The target was the UPF0102 protein DCG64_05895, from Alphaproteobacteria.

Target sequence: MRPAQADRRQAERTGRIAELAALAWLVCMGHRFLARRYRAAGGEIDLVVRRGRVIIFCEVKYRRPAGHDGMPSPAQQRRICNAAREFIARHHISPDLECRFDLIRISPFTWRESLPLQHLRDAWWCDPA

The site ran along a target helix from Q10 to M29, polar and positively charged at one end and largely hydrophobic from I17 onward. Neighbouring strands and loops added R32, F33, Y62 and parts of the stretch from I106 to L117. The starting design was a 63-residue minibinder that laid two helices against this surface.

Starting sequence: SIKEEIERLEEELKVLLQKTFKTFQRGVMNPDEDIDEVERKLEKLLEAIMEAREKVVELEKQM

Folding the sequences together gives this model.
Amino acid sequence: MRPAQADRRQAERTGRIAELAALAWLVCMGHRFLARRYRAAGGEIDLVVRRGRVIIFCEVKYRRPAGHDGMPSPAQQRRICNAAREFIARHHISPDLECRFDLIRISPFTWRESLPLQHLRDAWWCDPA
Amino acid sequence: SIKEEIERLEEELKVLLQKTFKTFQRGVMNPDEDIDEVERKLEKLLEAIMEAREKVVELEKQM
């Protein structure tokens, strides 16, 4: 196996584990699991969870590039928004429920006394249709 | 108690995550098998935590 090929496979596996860790954390914090790696025609969503009357669409980031806050790019935000609209329609989500877009950041370099996980609620908004 | 079980599972999750990310940081993890084992352990922990949370909700309805 070539070194570059092994690096890509390890990065993909790290991302899978980060997503599962974020989901486990959200469940511990009282969220109900709805979907993971939801793929739609217009985009994809890492995690979909519910807390009370709020449906939450989450992006998970493991290790940020230097000088960035880990926010999805505008193009990625649009893809997440498209997938969220499809999720809402396909699963007949009540219009009375609120929807929210959150960012979960995981950094292994800060783990001393607690999980190195930051949950940024309401991290971005989707444009009206 | 159910709360103590949830705390124990959360601590087990922390330990598993710490070991996993330290291994990835060092770059010495045995590739496919170690990752798949970690994924299975995380999924098992997730099921246990969600089941415990459902028990708490069910008990609160009875009160």
């Amino acid at each position: 196996m070539r070194p570059a090929q092994a690096d890509r496979r390890q990065a993909e596996r790290t991302g899978r584990i980060a997503e599962l860790a974020a989901l486990a954390w959200l469940v511990c914090m009282g969220h109900r699991f709805l979907a993971r790696r939801y793929r739609a025609a217009g985009g994809e969503i890492d995690l979909v969870v519910r807390r009370g009357r709020v449906i939450i669409f989450c992006e998970v980031k493991y290790r940020r590039p230097a000088g960035h806050d880990g926010m999805p790019s505008p193009a990625q935000q649009r893809r997440i928004c498209n997938a969220a609209r499809e999720f809402i329609a396909r699963h007949h989500i009540s219009p009375d429920l609120e929807c929210r877009f959150d960012l979960i950041r995981i950094s292994p370099f800060t783990w001393r006394e607690s999980l190195p996980l930051q949950h940024l609620r309401d991290a971005w908004w989707c444009d009206p249709a | 108690s159910i709360k103590e079980e949830i705390e124990r599972l959360e601590e087990e999750l922390k330990v598993l995550l710490q070991k996993t990310f330290k291994t990835f940081q060092r770059g010495v993890m045995n590739p496919d098998e170690d990752i798949d084992e970690v994924e299975r352990k995380l999924e098992k922990l997730l099921e246990a935590i969600m089941e415990a949370r459902e028990k708490v909700v069910e008990l609160e309805k009875q009160m």

All structures and outcomes here were computed, so experiments might show different effects on binding. Each step made one or more replacements in the template, meaning the best binder up to that point.

Step 1, F24Y+L42M, left predicted binding about the same. Binder F24 had rested against target T14 and I17, while the tyrosine gave up I17 and hydrogen-bonded to target T14 and Y62. M42 lay against target L20, as the leucine had. The polar contacts may have offset the lost hydrophobic one, and the template was unchanged.

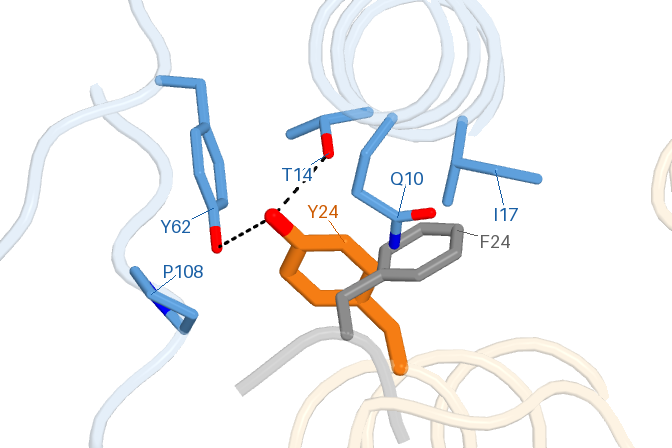
F24Y beside target T14, I17 and Y62, with the old side chain gray, the new one orange and target residues blue. Here and below, any dashes link polar atoms that lie close in one sampled model; the discussion ignores those that don't recur across predictions.

In step 2, L17G was predicted to weaken binding and was dropped. The leucine, in the binder's first helix, had touched target A21 and L115, and without it the binder could not be placed reliably. Glycine removes a hydrophobic side chain and tends to destabilize helices, either of which could explain the loss.

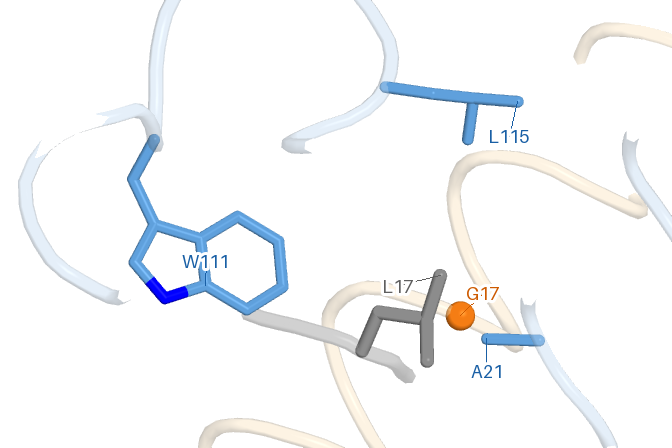
L17G with target A21, W111 and L115.

Step 3 combined I35L+I49L for a predicted gain, and both replacements entered the template. Both positions lay in the second helix and kept their partners: target R13 and I17 for position 35, and target V27 for position 49. Leucine differs from isoleucine only in its branching, so the contacts did not explain the gain, and neither replacement could be credited alone.

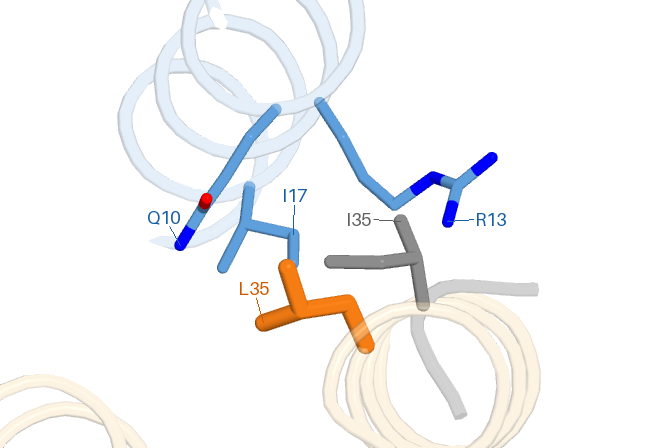
I35L next to target Q10, R13 and I17.

E10L+D32W, in step 4, brought a predicted loss and was discarded. Position 10 stayed against target C28. In the binder's loop, D32 had formed a salt bridge with target R13, whereas tryptophan spread over target A6, R9, Q10 and R13. The binder shifted, parting its F24 from target I17 and its L46 from target V27. The bulky ring may have found new surface at the expense of the existing fit, although it was not tested alone.

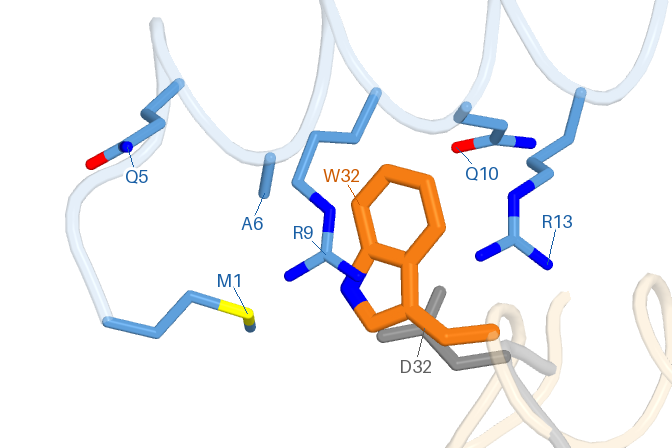
D32W among target A6, R9, Q10 and R13.

Step 5, D36Q+E43V, made no clear predicted difference and was not kept. These second-helix acids had formed salt bridges with target R13 and R36, respectively. Glutamine still touched R13, and valine preserved the contact with target L20. The bridges therefore seemed dispensable, as charge pairs exposed to water often are.

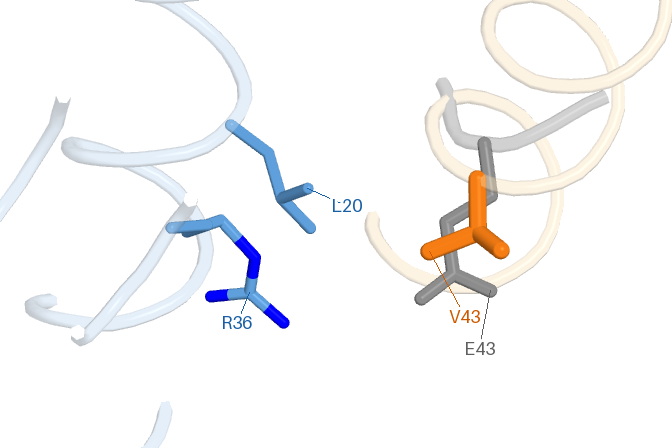
E43V with target L20 and R36.

In step 6, M50I was predicted to strengthen binding, and it joined the template. Both side chains lay against target F33. Elsewhere, binder K14 reached target C28 and binder Q25 reached target P116, while binder F21 left target I106 and binder E39 left target L20. Isoleucine is less flexible than methionine and may have given the aromatic ring a firmer partner.

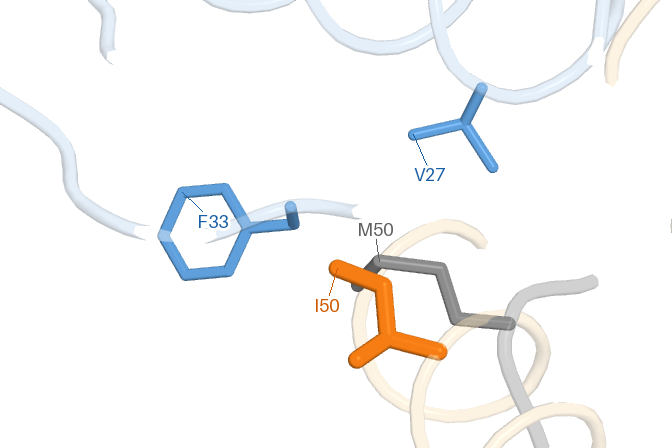
M50I near target V27 and F33.

T23V followed in step 7, with predicted binding essentially unchanged. Neither threonine nor the similarly sized valine made lasting contact with the target from this first-helix position, which probably explained the indifference. The template kept threonine.

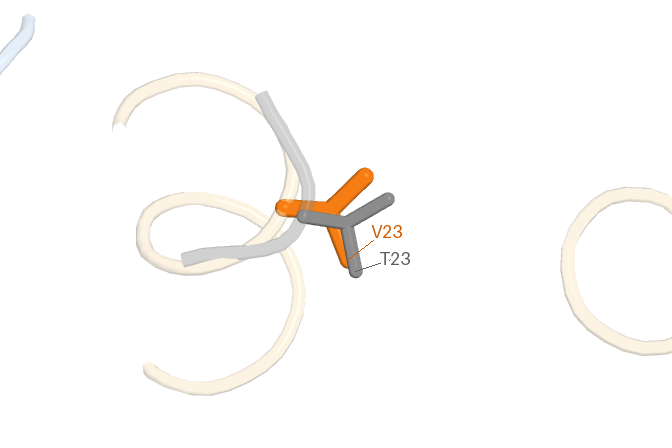
T23V, with no target residue close enough to be drawn.

Step 8, L49A, gave a large predicted gain and was carried forward. Leucine had pressed against target V27, whereas alanine only grazed V27 and C28. The first helix also changed partners: binder T20 gained target A21 and A24, binder L17 moved from target A21 to C28, and binder L13 and K14 lost target A24 and C28, respectively. Leucine's shape may have kept the binder from settling against the target helix.

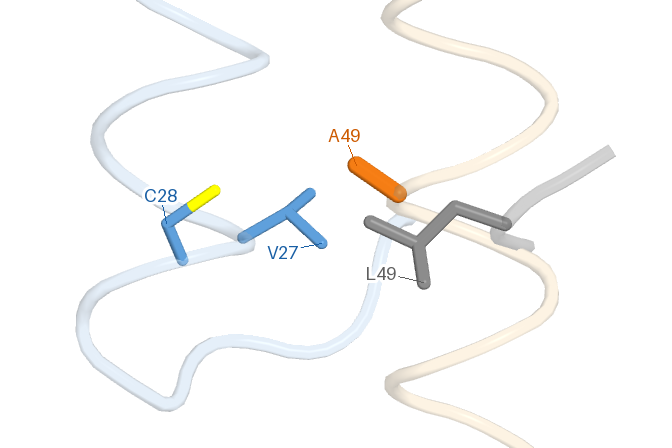
L49A facing target V27 and C28.

Step 9 restored the starting residue with A49I, and predicted binding held level. Isoleucine made fuller contact than alanine, touching target A24, V27 and C28, but binder R53 lost its hydrogen bonds to the backbone of target V27 and C28. These effects may have cancelled. The result suggested that the previous gain came from removing leucine in particular, more than from small size as such. Alanine stayed.

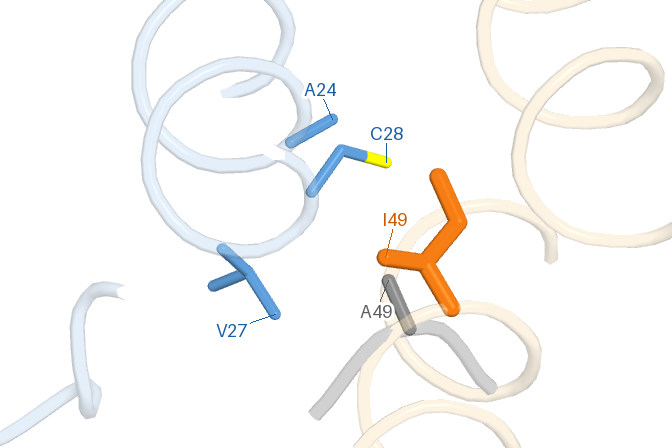
A49I with target A24, V27 and C28.

V38A, in step 10, was predicted to be neutral and was not adopted. From the second helix, valine had leaned on target I17, which alanine scarcely reached. Binder F24, L35 and L42 also covered that residue, perhaps making the valine redundant.

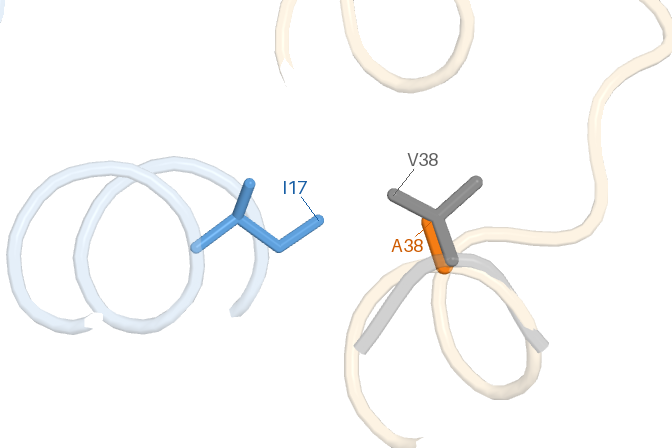
V38A beside target I17.

Step 11 paired L35P+A49I, with neither a gain nor a loss predicted. Proline kept the leucine's contact with target R13 but not I17, and binder D36 lost its salt bridge to R13. Isoleucine again met target A24, V27 and C28, and binder R53 again lost its backbone hydrogen bonds. Proline was possibly tolerated because it sat near the start of the second helix, where it disrupts least. The template stood.

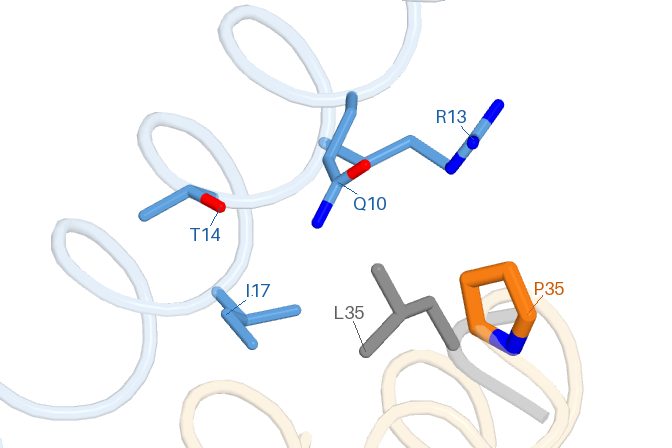
L35P near target Q10, R13, T14 and I17.

In step 12, L42M alone had little predicted effect and was left out. Methionine retained the leucine's contacts with target I17 and L20 and extended to A21, while binder T20 lost its own contact with A21. Either hydrophobic side chain appeared to serve this patch.

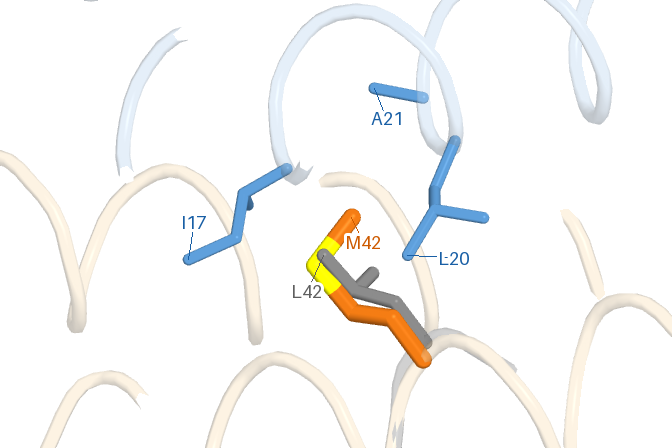
L42M with target I17, L20 and A21.

Predicted binding stayed much the same with Q25I+E54Q in step 13, so neither replacement was retained. Binder Q25 had hydrogen-bonded to the backbone of target P108, and isoleucine instead lay against target P108, W111 and P116. At position 54, glutamine gave up the salt bridge to target R32 and found no stable partner. Either the new packing compensated for the polar contacts, or those contacts contributed little.

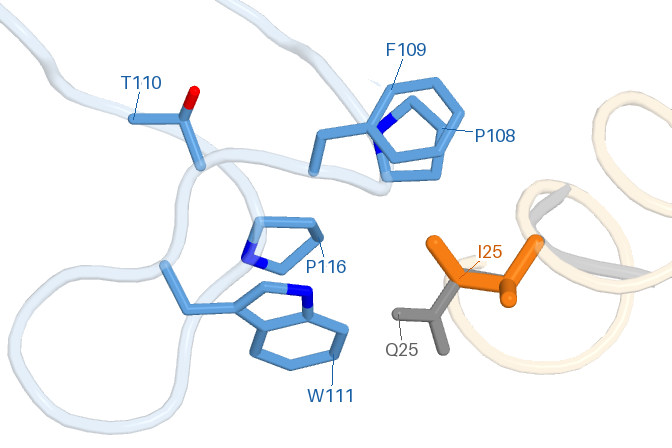
Q25I beside target P108, W111 and P116.

Step 14 tried F24Y by itself, and it was predicted to weaken binding. In this template, the phenylalanine nestled among target I17, A18, A21, Y62, I106 and S107. Tyrosine instead hydrogen-bonded to target Q10, and the binder moved, pulling its L17 off target W25 and C28. The mostly nonpolar pocket probably had no place for a hydroxyl. In step 1, where L42M accompanied the change, the ring had been less enclosed and may have had less to lose. Phenylalanine remained.

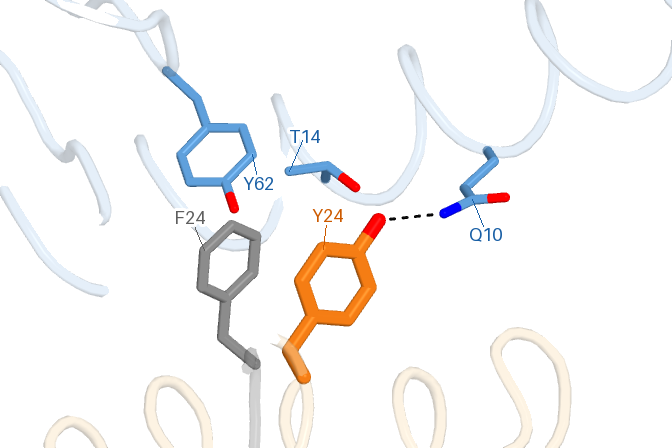
F24Y with target Q10, T14 and Y62, the old binder laid onto the new pose.

V28F+V57M, in step 15, produced no appreciable change in predicted binding and was set aside. Binder V28 had touched target Y62 and P108, and phenylalanine added target T14 and I17, though binder M29 lost P108. Position 57 lay against target R32 before and after. There seemed to be room for larger side chains, but no reward for them.

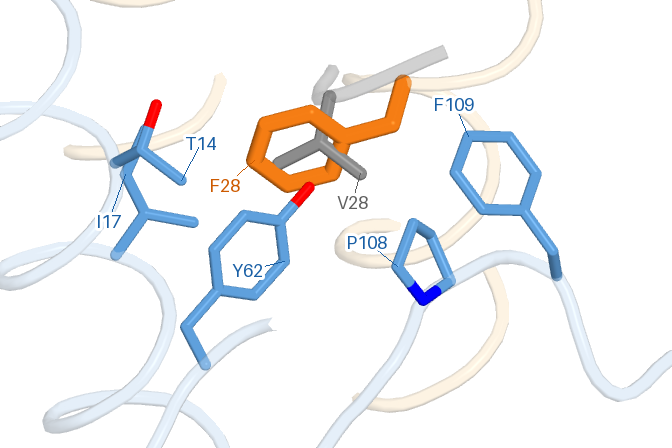
V28F among target T14, I17, Y62 and P108.

Step 16, R53D, caused a large predicted loss and was rejected. The arginine had lain along target V27 and G30 and hydrogen-bonded to the backbone of V27 and C28, at the end of the target helix. With aspartate, no dependable binding arrangement emerged. The carbonyls at a helix's C-terminal end suit a positive donor and disfavor an acid. Since those hydrogen bonds had vanished without penalty in steps 9 and 11, the reversed charge or shorter reach probably mattered too.

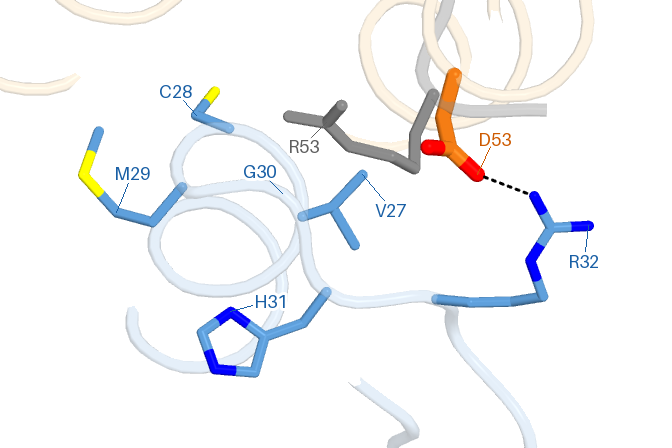
R53D with target residues V27 through R32.

A predicted loss followed F21G in step 17, and the template kept phenylalanine. Its ring had contacted target W25, P116 and L117, while glycine merely brushed target P108. The binder changed position, with its L13 and L17 both leaving target C28. As at position 17, lost hydrophobic bulk and a more flexible helix were both plausible causes.

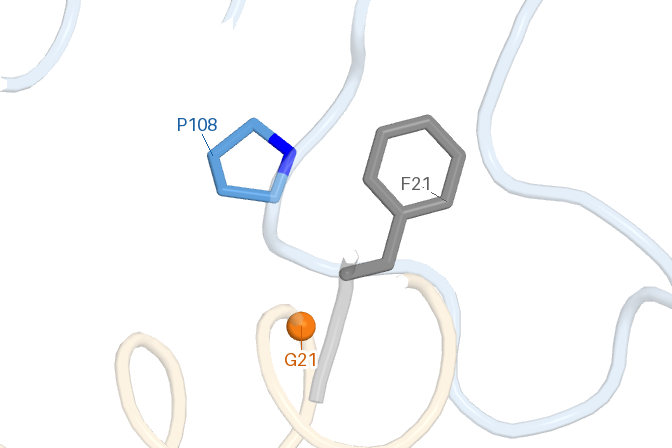
F21G near target P108, the old binder superimposed on the new pose.

In step 18, V28A+E54R was predicted to weaken binding greatly and was not kept. Alanine lost the valine's hold on target Y62 and P108, and arginine replaced the salt bridge to target R32 with a like charge that made no lasting contact. The binder shifted, and its L17 left target W25 and C28. Removing that bridge had been tolerated in step 13, which pointed to lost packing, charge repulsion or both, though this pair could not separate them.

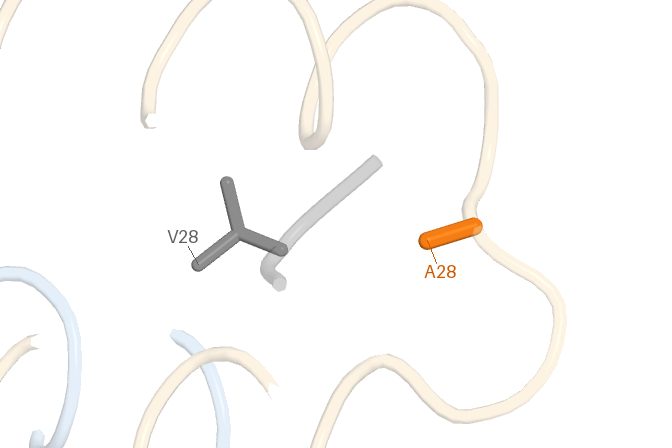
V28A, with the old binder laid onto the new pose and no target residue near enough to be drawn.

Step 19, V28L+L35I, left predicted binding roughly where it was, and the template did not change. L28 kept the valine's contacts with target Y62 and P108 and added I17, while position 35 still touched target R13 and I17. Binder D36 lost its salt bridge to target R13. Similar hydrophobic residues appeared interchangeable here, at least in combination.

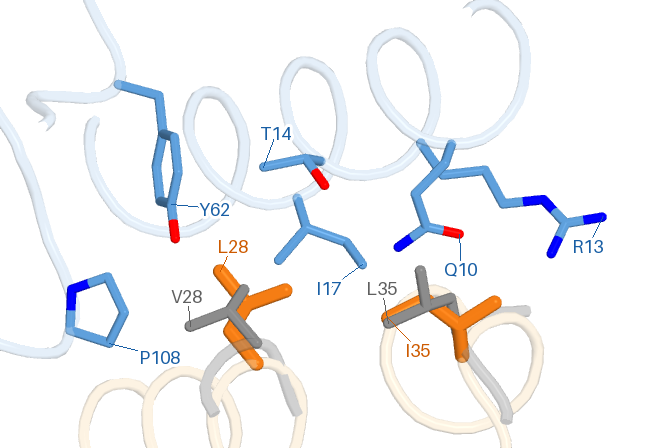
V28L+L35I with target R13, I17, Y62 and P108.

The best design overall was the template from step 8. It carried I35L+I49A+M50I relative to the starting binder, showed a large predicted gain over it, and had a confidently modelled interface.

Final sequence: SIKEEIERLEEELKVLLQKTFKTFQRGVMNPDEDLDEVERKLEKLLEAAIEAREKVVELEKQM

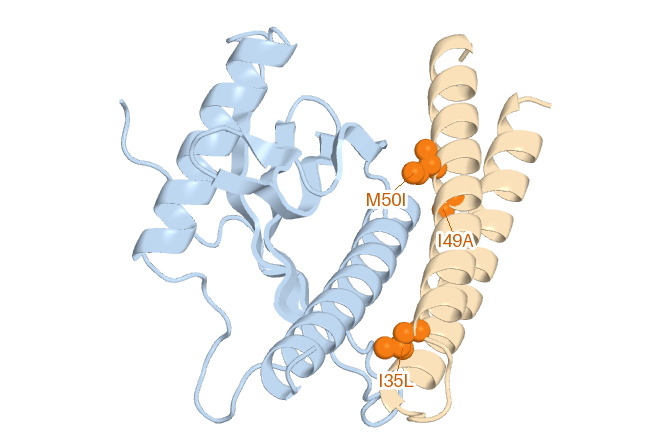
The final complex, with the target pale blue, the binder pale orange and side chains that differ from the start as orange spheres.

The predictions favored a binder whose first helix presented a hydrophobic face: L17 against target W25 and C28, F21 against target W25, P116 and L117, and F24 in the pocket around target A21, Y62 and I106. Binder position 28 accepted valine, leucine or phenylalanine over target Y62 and P108. On the second helix, they favored isoleucine at 50 against target F33, alanine or isoleucine at 49 beside target V27, and arginine at 53 at the end of the target helix. Binder positions 35, 38 and 42 tolerated other nonpolar residues, and the salt bridges from 36, 43 and 54 seemed optional in the pairs tried.

The predictions argued against glycine at binder position 17 or 21, tyrosine at 24 once that pocket was filled, leucine at 49 and aspartate at 53, as well as the combinations E10L+D32W and V28A+E54R. Added bulk brought no predicted gain even where it touched more of the target, suggesting that side-chain fit mattered more than reach.